Interviewer: A tryptophan stands out on a helix at this site, near a phenylalanine in a loop and a glutamate on a strand. The target is a SWIM-type domain-containing protein from Myida: MIVIRTSNICQELMPEFQMPATSFYKDVNTNMKMAPVDREKANVYMEWYGVEFDQLVTSLYGDKFLLYLRTFSSDNLCYVKSSCRAEMKKKMYYVVDISFTKHGFVHEAQCECGAGEGPFVHCKHVRTVLYACVKFVQSGEVKVGSSCTEKLQSFH

The starting design is a 63-residue helical minibinder: MSEEERLAYENINRLMFQLVVSLIESNEKELIKQIMELKNGDYTPDEHRERLREIVEAFKASQ

Predicted structure:
Amino acid sequence: MIVIRTSNICQELMPEFQMPATSFYKDVNTNMKMAPVDREKANVYMEWYGVEFDQLVTSLYGDKFLLYLRTFSSDNLCYVKSSCRAEMKKKMYYVVDISFTKHGFVHEAQCECGAGEGPFVHCKHVRTVLYACVKFVQSGEVKVGSSCTEKLQSFH
Amino acid sequence: MSEEERLAYENINRLMFQLVVSLIESNEKELIKQIMELKNGDYTPDEHRERLREIVEAFKASQ
């Protein structure tokens, strides 16, 4: 049974996207199971906003603009967190949060690149992270960059 | 349009999408059609909210 929360319809504004504590998230590369998002389910969200996975998005993904892809599944939703590099500014990153239903439909998305707290819910950064989720579910792999190569070398 | 009015439309749009996803998962094709028509309509925020309430009440009555 799907519970519809009607109280928000008669309210002024929806609450901000609420995220679990960052410490609950784990990298998808550690055998974490994600919501079963695929191209068709992602397209429900994309078509709602009149956007698509275009060449810009596929190029940002292929050029490893994402620093990490991490996930956490609660009883109700599957959450994804990532950080996407700004195109024009070195060392500037925007945190992206996406929640999915257990069936793999996007529930809500947010990116820091929006002015203040407005939900930038379909910006190129959100779309790139969503694309990465689709690719990870499809292939089991995700392309992420390493901004900490020097620090990782300290393990040797 | 004022910034407050723009935010109101954006929040209603987010709510409509969340309802659409719930209705897809419930296979409620007629209600999804009604929300899509509402999304494309030229309504004030108050009119959007009232029509959404009607759709939700109809869905609850069909349960």
């Amino acid at each position: 049974m799907i519970v519809i929360r009607t109280s928000n319809i008669c309210q002024e504004l929806m609450p901000e996207f609420q995220m679990p504590a960052t410490s609950f998230y784990k990298d998808v590369n550690t055998n974490m199971k994600m919501a079963p998002v695929d191209r068709e389910k992602a397209n429900v969200y994309m078509e709602w906003y009149g956007v698509e996975f275009d060449q810009l998005v596929t190029s940002l993904y292929g050029d490893k603009f994402l620093l990490y892809l991490r996930t956490f599944s609660s009883d109700n939703l599957c959450y994804v967190k990532s950080s996407c590099r700004a195109e024009m500014k070195k060392k500037m990153y925007y945190v992206v949060d996406i929640s999915f239903t257990k069936h793999g439909f996007v529930h809500e998305a947010q990116c820091e690149c929006g002015a203040g707290e407005g939900p930038f819910v379909h910006c190129k950064h959100v779309r790139t992270v969503l694309y990465a989720c689709v690719k990870f579910v499809q292939s089991g792999e995700v392309k992420v960059g390493s901004s900490c190569t020097e620090k990782l070398q300290s393990f040797h | 349009m004022s910034e407050e009015e723009r935010l109101a439309y954006e929040n209603i749009n987010r709510l409509m999408f969340q309802l659409v996803v719930s209705l897809i998962e419930s296979n409620e094709k007629e209600l999804i059609k009604q929300i899509m028509e509402l999304k494309n309509g030229d309504y004030t925020p108050d009119e959007h909210r009232e029509r959404l309430r009607e759709i939700v009440e109809a869905f609850k009555a069909s349960q």

How do they meet?

Designer: The structures and outcomes here are all computed, and no experiment backs them. The binder's first helix runs past that tryptophan, target W48, and on to target F105, while its second helix also reaches W48 and its third touches I9. Each mutant is built on the incumbent, the best design so far, and compared with it.

Interviewer: Would E25D, on the binder's first helix, be a gain or a loss?

Designer: A large predicted loss. Binder E25 hydrogen-bonds to target T101 and rests against T101 and F105. The shorter aspartate engages target H103 instead, and binder V21 loses F105. The charge is the same, so reach probably matters.

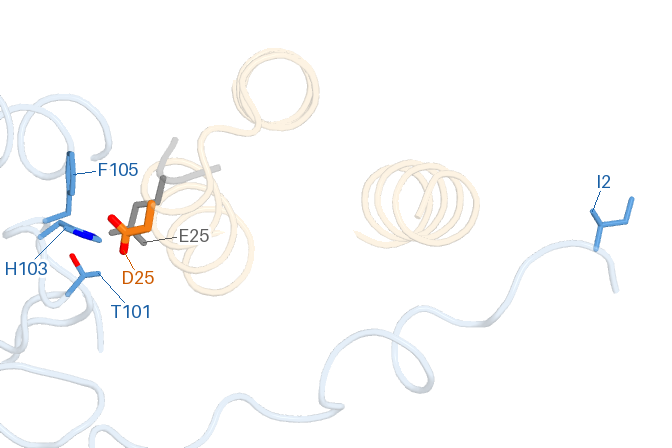
E25D near target T101, H103 and F105, with the old side chain gray, the new one orange and target residues blue. Each close-up shows one of several predicted models, with close polar atoms joined by dashes; the text follows the consensus of the predictions, so the two can differ.

Interviewer: Which way do Q18G, I35M and K39Y together shift affinity?

Designer: Sharply downward, by prediction, with no reliable pose. Binder Q18 lies against target H107 and hydrogen-bonds to E108, which glycine has no side chain to do. On the second helix, binder K39 hydrogen-bonds to the target's W48 backbone, and I35 grazes W48. The blame cannot be divided.

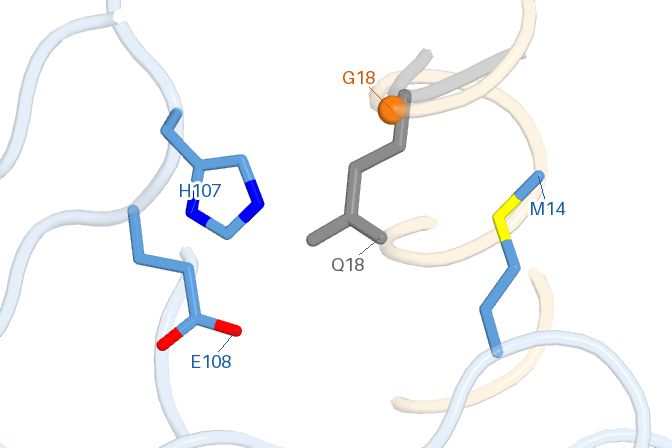
Q18G with target M14, H107 and E108.

Interviewer: Do F17H, V21P, I24M and E25S reduce the binder's hold?

Designer: Yes, the predicted hold is far weaker, and no dependable pose emerges. Binder F17 sits against target V44, Y45 and W48, while V21, I24 and E25 cover target F105. Proline may disrupt the first helix, but nothing here isolates it.

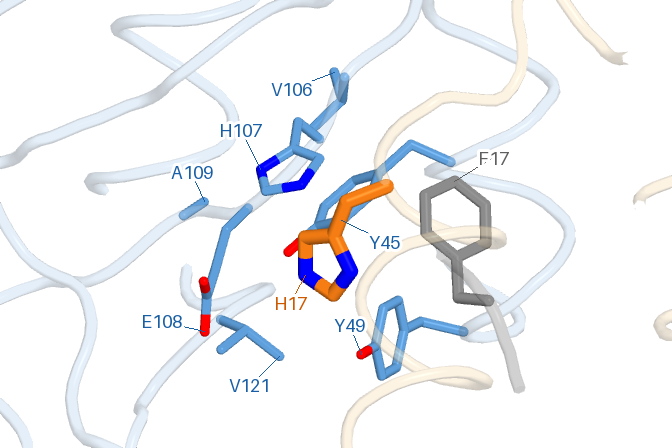
F17H, laid onto the earlier design's pose, with target residues including Y45, V106 and H107.

Interviewer: Do N11L, V21L and K39Y reduce binding?

Designer: Yes, severely in the prediction, leaving the pose uncertain. Binder N11 only brushes target L13 and M14. A larger leucine may crowd the place where V21 meets target F105, and tyrosine lacks the flexible amine that K39 offers the W48 backbone. Both explanations are conjecture.

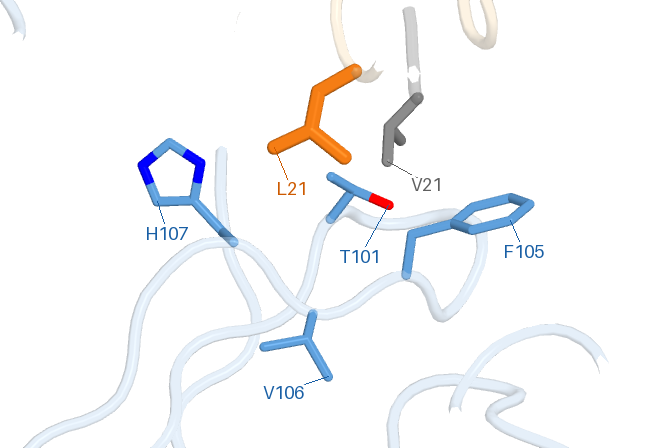
V21L with target T101, F105, V106 and H107.

Interviewer: Can the E25R mutant out-bind the incumbent?

Designer: No, it is predicted to fall short. Arginine keeps target F105 but trades T101 for a hydrogen bond to H103. The binder shifts, bringing its R14 and F17 against target F120, while R14 loses its salt bridge to E108 and Q18 loses both H107 and E108. Like aspartate, arginine gives up T101, which suggests that glutamate's length and charge together suit this loop.

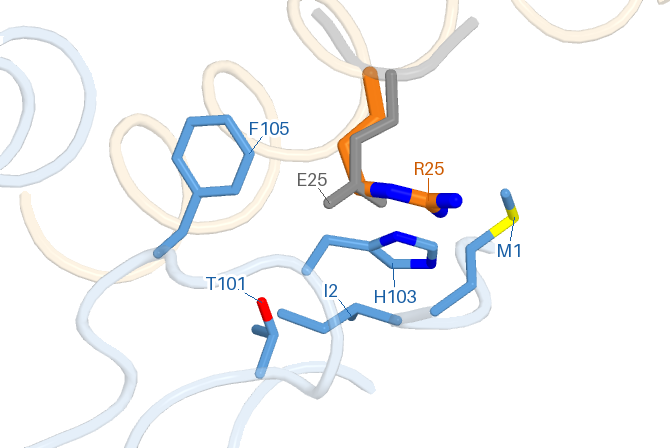
E25R with target residues including T101, H103 and F105.

Interviewer: Does F17H alone leave binding unchanged?

Designer: No, predicted binding goes up, and this becomes the incumbent. Binder F17 touches target V44, Y45 and W48; histidine keeps the two aromatics and releases V44 as the pose shifts. A smaller, more polar ring may sit more comfortably there, though the contacts don't establish why. The earlier loss involving F17H therefore seems to need its companion replacements.

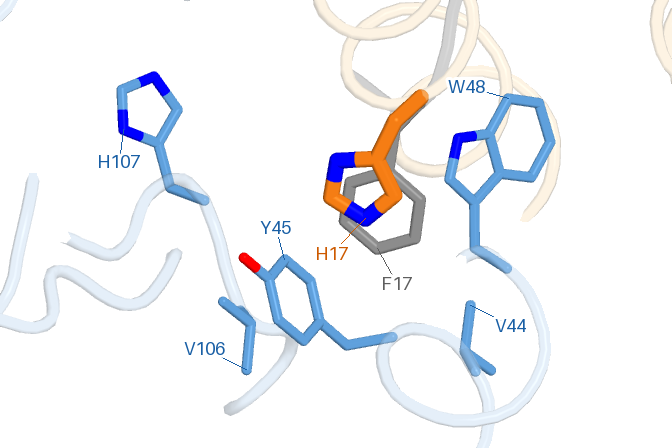
F17H with target V44, Y45, W48, V106 and H107.

Interviewer: Would N13P, E25D, F59Y and K60Q be a gain or a loss?

Designer: A heavy predicted loss, without a trustworthy pose. Proline removes the side chain through which binder N13 hydrogen-bonds to target W48, and may kink the helix. E25D is already unfavorable alone. Binder F59 and K60, on the third helix, have no regular target partner.

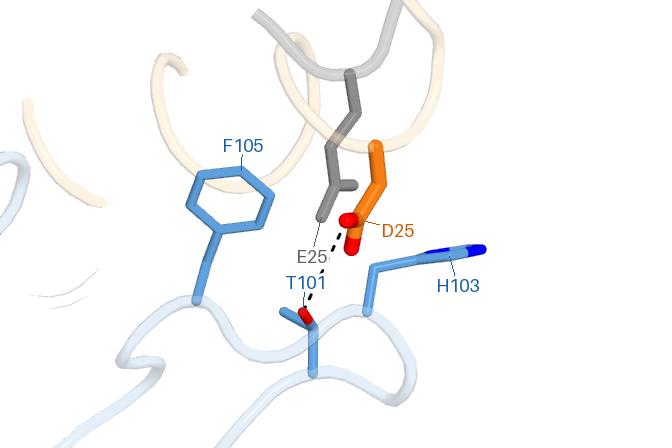
E25D with target T101, H103 and F105.

Interviewer: Which way do L19H, V20I, K39R and F59L move affinity?

Designer: Affinity likely drops a long way, and the placement is unresolved. Binder V20 and K39 both lean on target W48, so even conservative replacements could disturb the fit. Binder L19 and F59 have no stable target contact, but might support the binder's own fold.

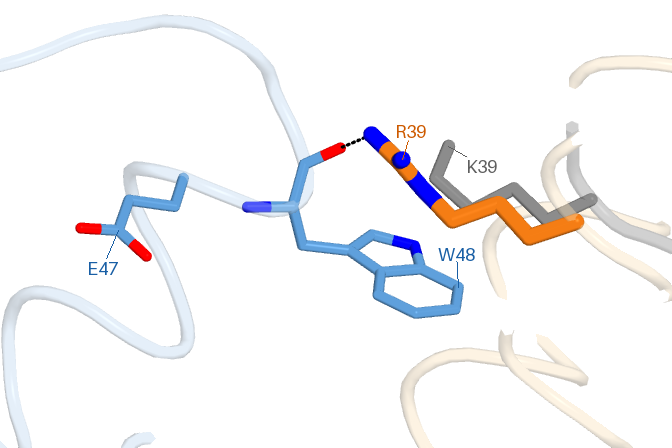
K39R with target E47 and W48.

Interviewer: Do L19F, V21K and K39S loosen the hold?

Designer: Yes, the modelled hold weakens greatly, with no credible pose. Lysine puts a charge where binder V21 meets the nonpolar ring of target F105, and serine is probably too short to bond to the W48 backbone as K39 does. L19F adds bulk at a position without steady target contact. Any of them could contribute.

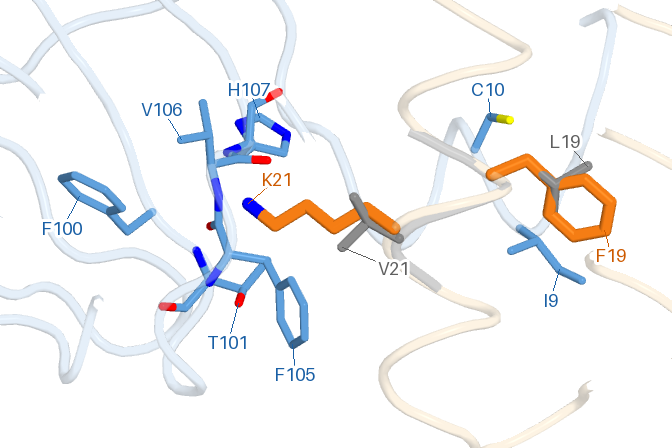
V21K and L19F, laid onto the earlier design's pose, with target residues including I9, C10 and F105.

Interviewer: Do L7K, K33R, M36K and H48Y, all in the binder, reduce binding?

Designer: No, they increase predicted binding, and all are carried forward. Binder position 36 goes from resting on target W48 to grazing it; the other positions have no lasting target contact before or after. The pose shifts, so that binder N11 meets target M14, N13 hydrogen-bonds to Y49, and R14 bonds to the P15 backbone. The benefit may come from this reseating, but no single replacement earns the credit.

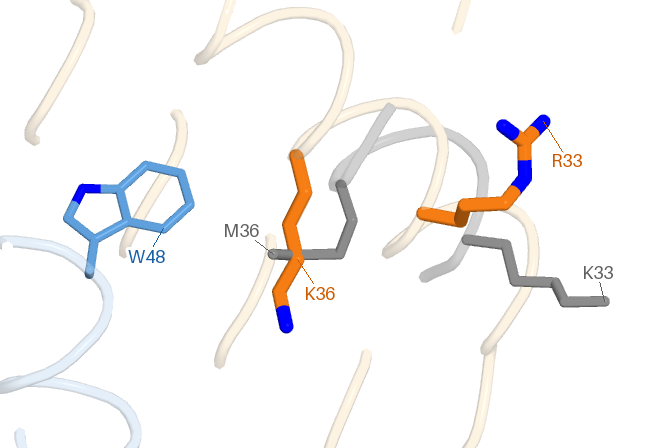
M36K and K33R with target W48.

Interviewer: Can a mutant with N11Q, M16I and L31F out-bind the new incumbent?

Designer: No, it falls far short in the prediction. Binder position 11 moves from target M14 to L13, isoleucine at 16 still touches W48, and position 31 has no steady target contact either way. On the third helix, binder R49 and L52 both lose target I9. A branched isoleucine may fit W48 less well than flexible methionine, but its effect is not isolated.

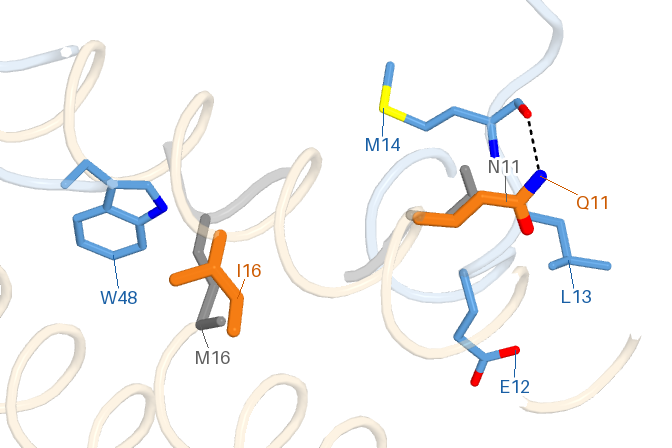
N11Q and M16I with target E12, L13, M14 and W48.

Interviewer: Does E57S leave binding unchanged?

Designer: Yes, predicted binding is about the same, so the incumbent stays. Binder E57, on the third helix, just skims target T6, and serine gives that up. Binder Q18 also loses its hydrogen bond to target E108, so that bond alone seems dispensable here.

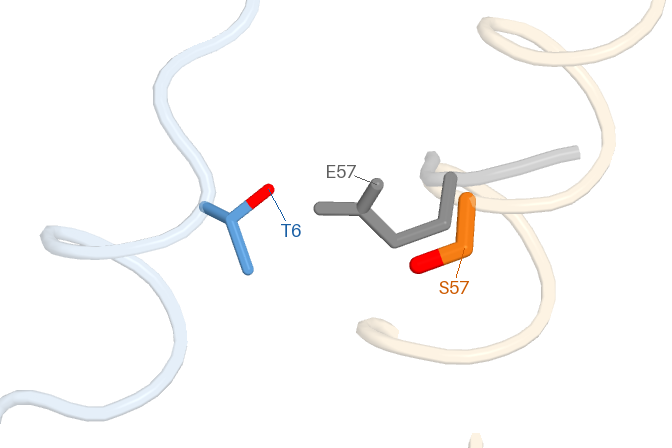
E57S with target T6.

Interviewer: Would K7R, A8H, K36E and F59L be a gain or a loss?

Designer: Neither, by prediction, and none is kept. Binder R7 now brushes target L13, H8 meets E12, L59 meets I2, and Q18 gains I4. Meanwhile binder position 36 leaves target W48, and the hydrogen bonds from N13 to Y49 and from R49 to the I9 backbone disappear. These changes may offset one another, or simply matter little.

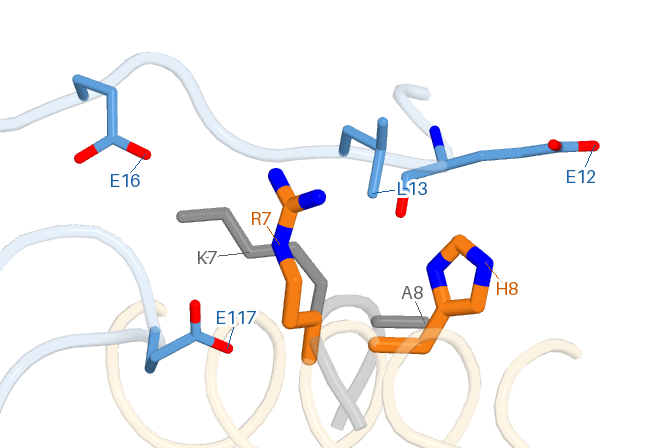
A8H and K7R with target E12, L13, E16 and E117.

Interviewer: In which direction do E3P, V20L and S22A shift affinity?

Designer: Upward; affinity likely rises, and this mutant becomes the incumbent. Binder position 20 touches target W48 before and after, and the longer leucine may cover the ring better. Positions 3 and 22 make no steady target contact, though alanine favors a helix and proline is often tolerated at a helix's start. Binder E25 gains a hydrogen bond to target H103, while L15 and R49 lose I9. The gain belongs to the set.

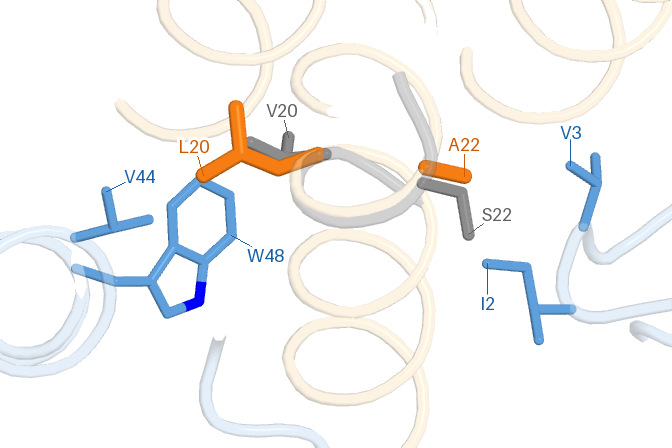
V20L and S22A with target I2, V3, V44 and W48.

Interviewer: Do N13F, H17I, Q18L and V56K reduce the hold?

Designer: Yes, drastically in the prediction, and no convincing pose remains. Nonpolar side chains cannot make the hydrogen bonds from binder N13 to target W48 or from Q18 to E108. Isoleucine removes the ring beside target Y45 and W48, and lysine brings a charge to where V56 meets target I4. Their separate costs are unknown.

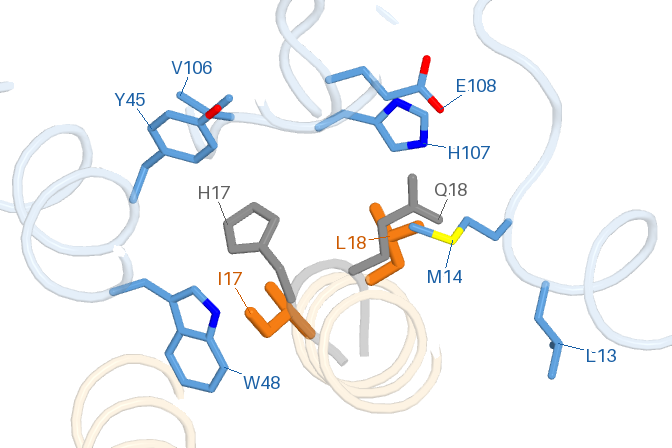
Q18L and H17I with target residues including Y45, W48, H107 and E108.

Interviewer: Does M16F reduce binding?

Designer: Yes, it greatly reduces predicted binding. Both side chains lie against target W48, so the contacts don't explain the drop. Methionine may adapt to the tryptophan in a way that neither a rigid ring nor the earlier isoleucine can.

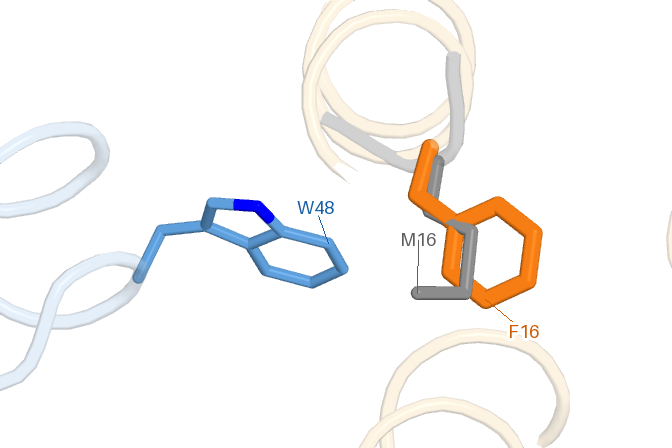
M16F with target W48.

Interviewer: Can a mutant with N13K, L15S, M16F and R53A out-bind the incumbent?

Designer: No, it is predicted to trail badly. Lysine at binder position 13 touches target W48 and Y49 but loses the hydrogen bond to W48. Serine only skims target C10 and M14, where L15 sits against M14, and A53 newly brushes I9. The pose shifts, and binder R14 loses the target's P15 backbone. F16 still meets W48 and, given its result alone, could account for the drop.

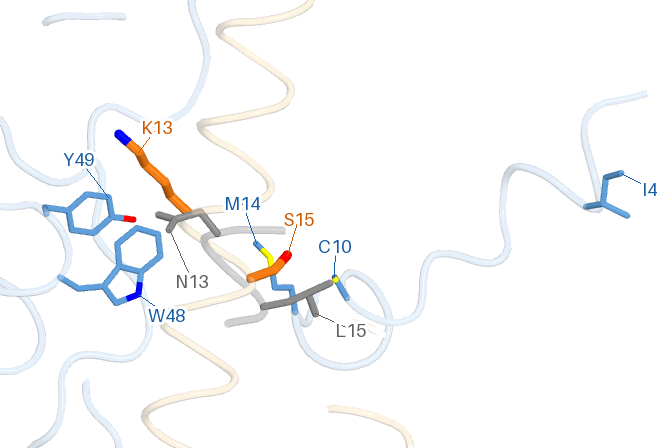
L15S and N13K with target I4, C10, M14, W48 and Y49.

Interviewer: Does N11T leave binding unchanged?

Designer: Yes, essentially unchanged by prediction, so it is not kept. Threonine gives up binder N11's contact with target M14. As the pose shifts, binder R14 loses its bond to the P15 backbone and E25 its bond to H103, suggesting that these are secondary.

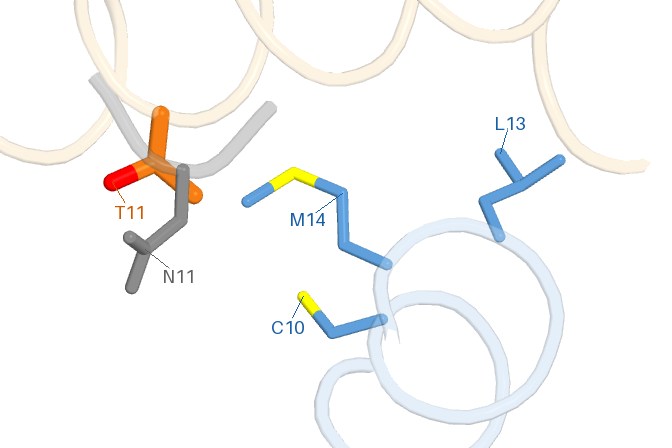
N11T with target C10, L13 and M14.

Interviewer: Which design comes out best overall?

Designer: The incumbent carrying E3P, L7K, F17H, V20L, S22A, K33R, M36K and H48Y. It is predicted to bind far better than the start, with a confidently modelled interface. Its sequence is: MSPEERKAYENINRLMHQLLVALIESNEKELIRQIKELKNGDYTPDEYRERLREIVEAFKASQ

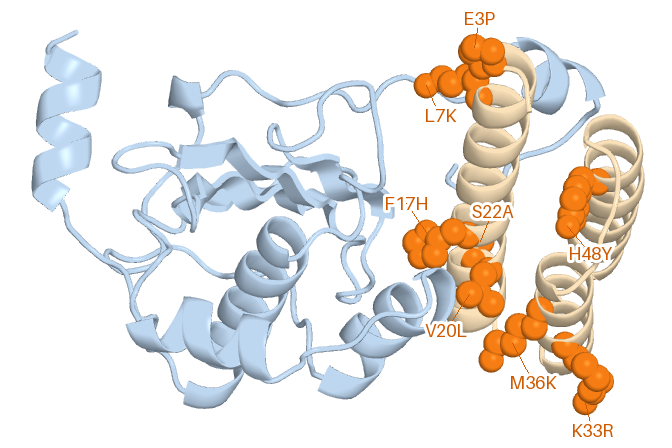
The whole final complex, with the target pale blue, the binder pale orange and side chains that differ from the start as orange spheres.

Interviewer: What does this target want from a binder?

Designer: The predictions favor a helix that surrounds target W48 with a hydrogen-bonding asparagine at binder position 13, flexible methionine at 16, histidine at 17 and leucine at 20, joined by K39 reaching the backbone from the second helix. At target F105 they favor nonpolar V21 and I24, with glutamate at 25 reaching T101. Between these patches, the best design has binder R14 and Q18 pairing with target E108, and L15 against M14.

The clearest things to avoid are phenylalanine at binder position 16 and aspartate or arginine at 25. Replacing N13, V21 or K39, or placing proline mid-helix, also looks unfavorable, though only in combinations. Binder positions 11, 36 and 57 appear more forgiving.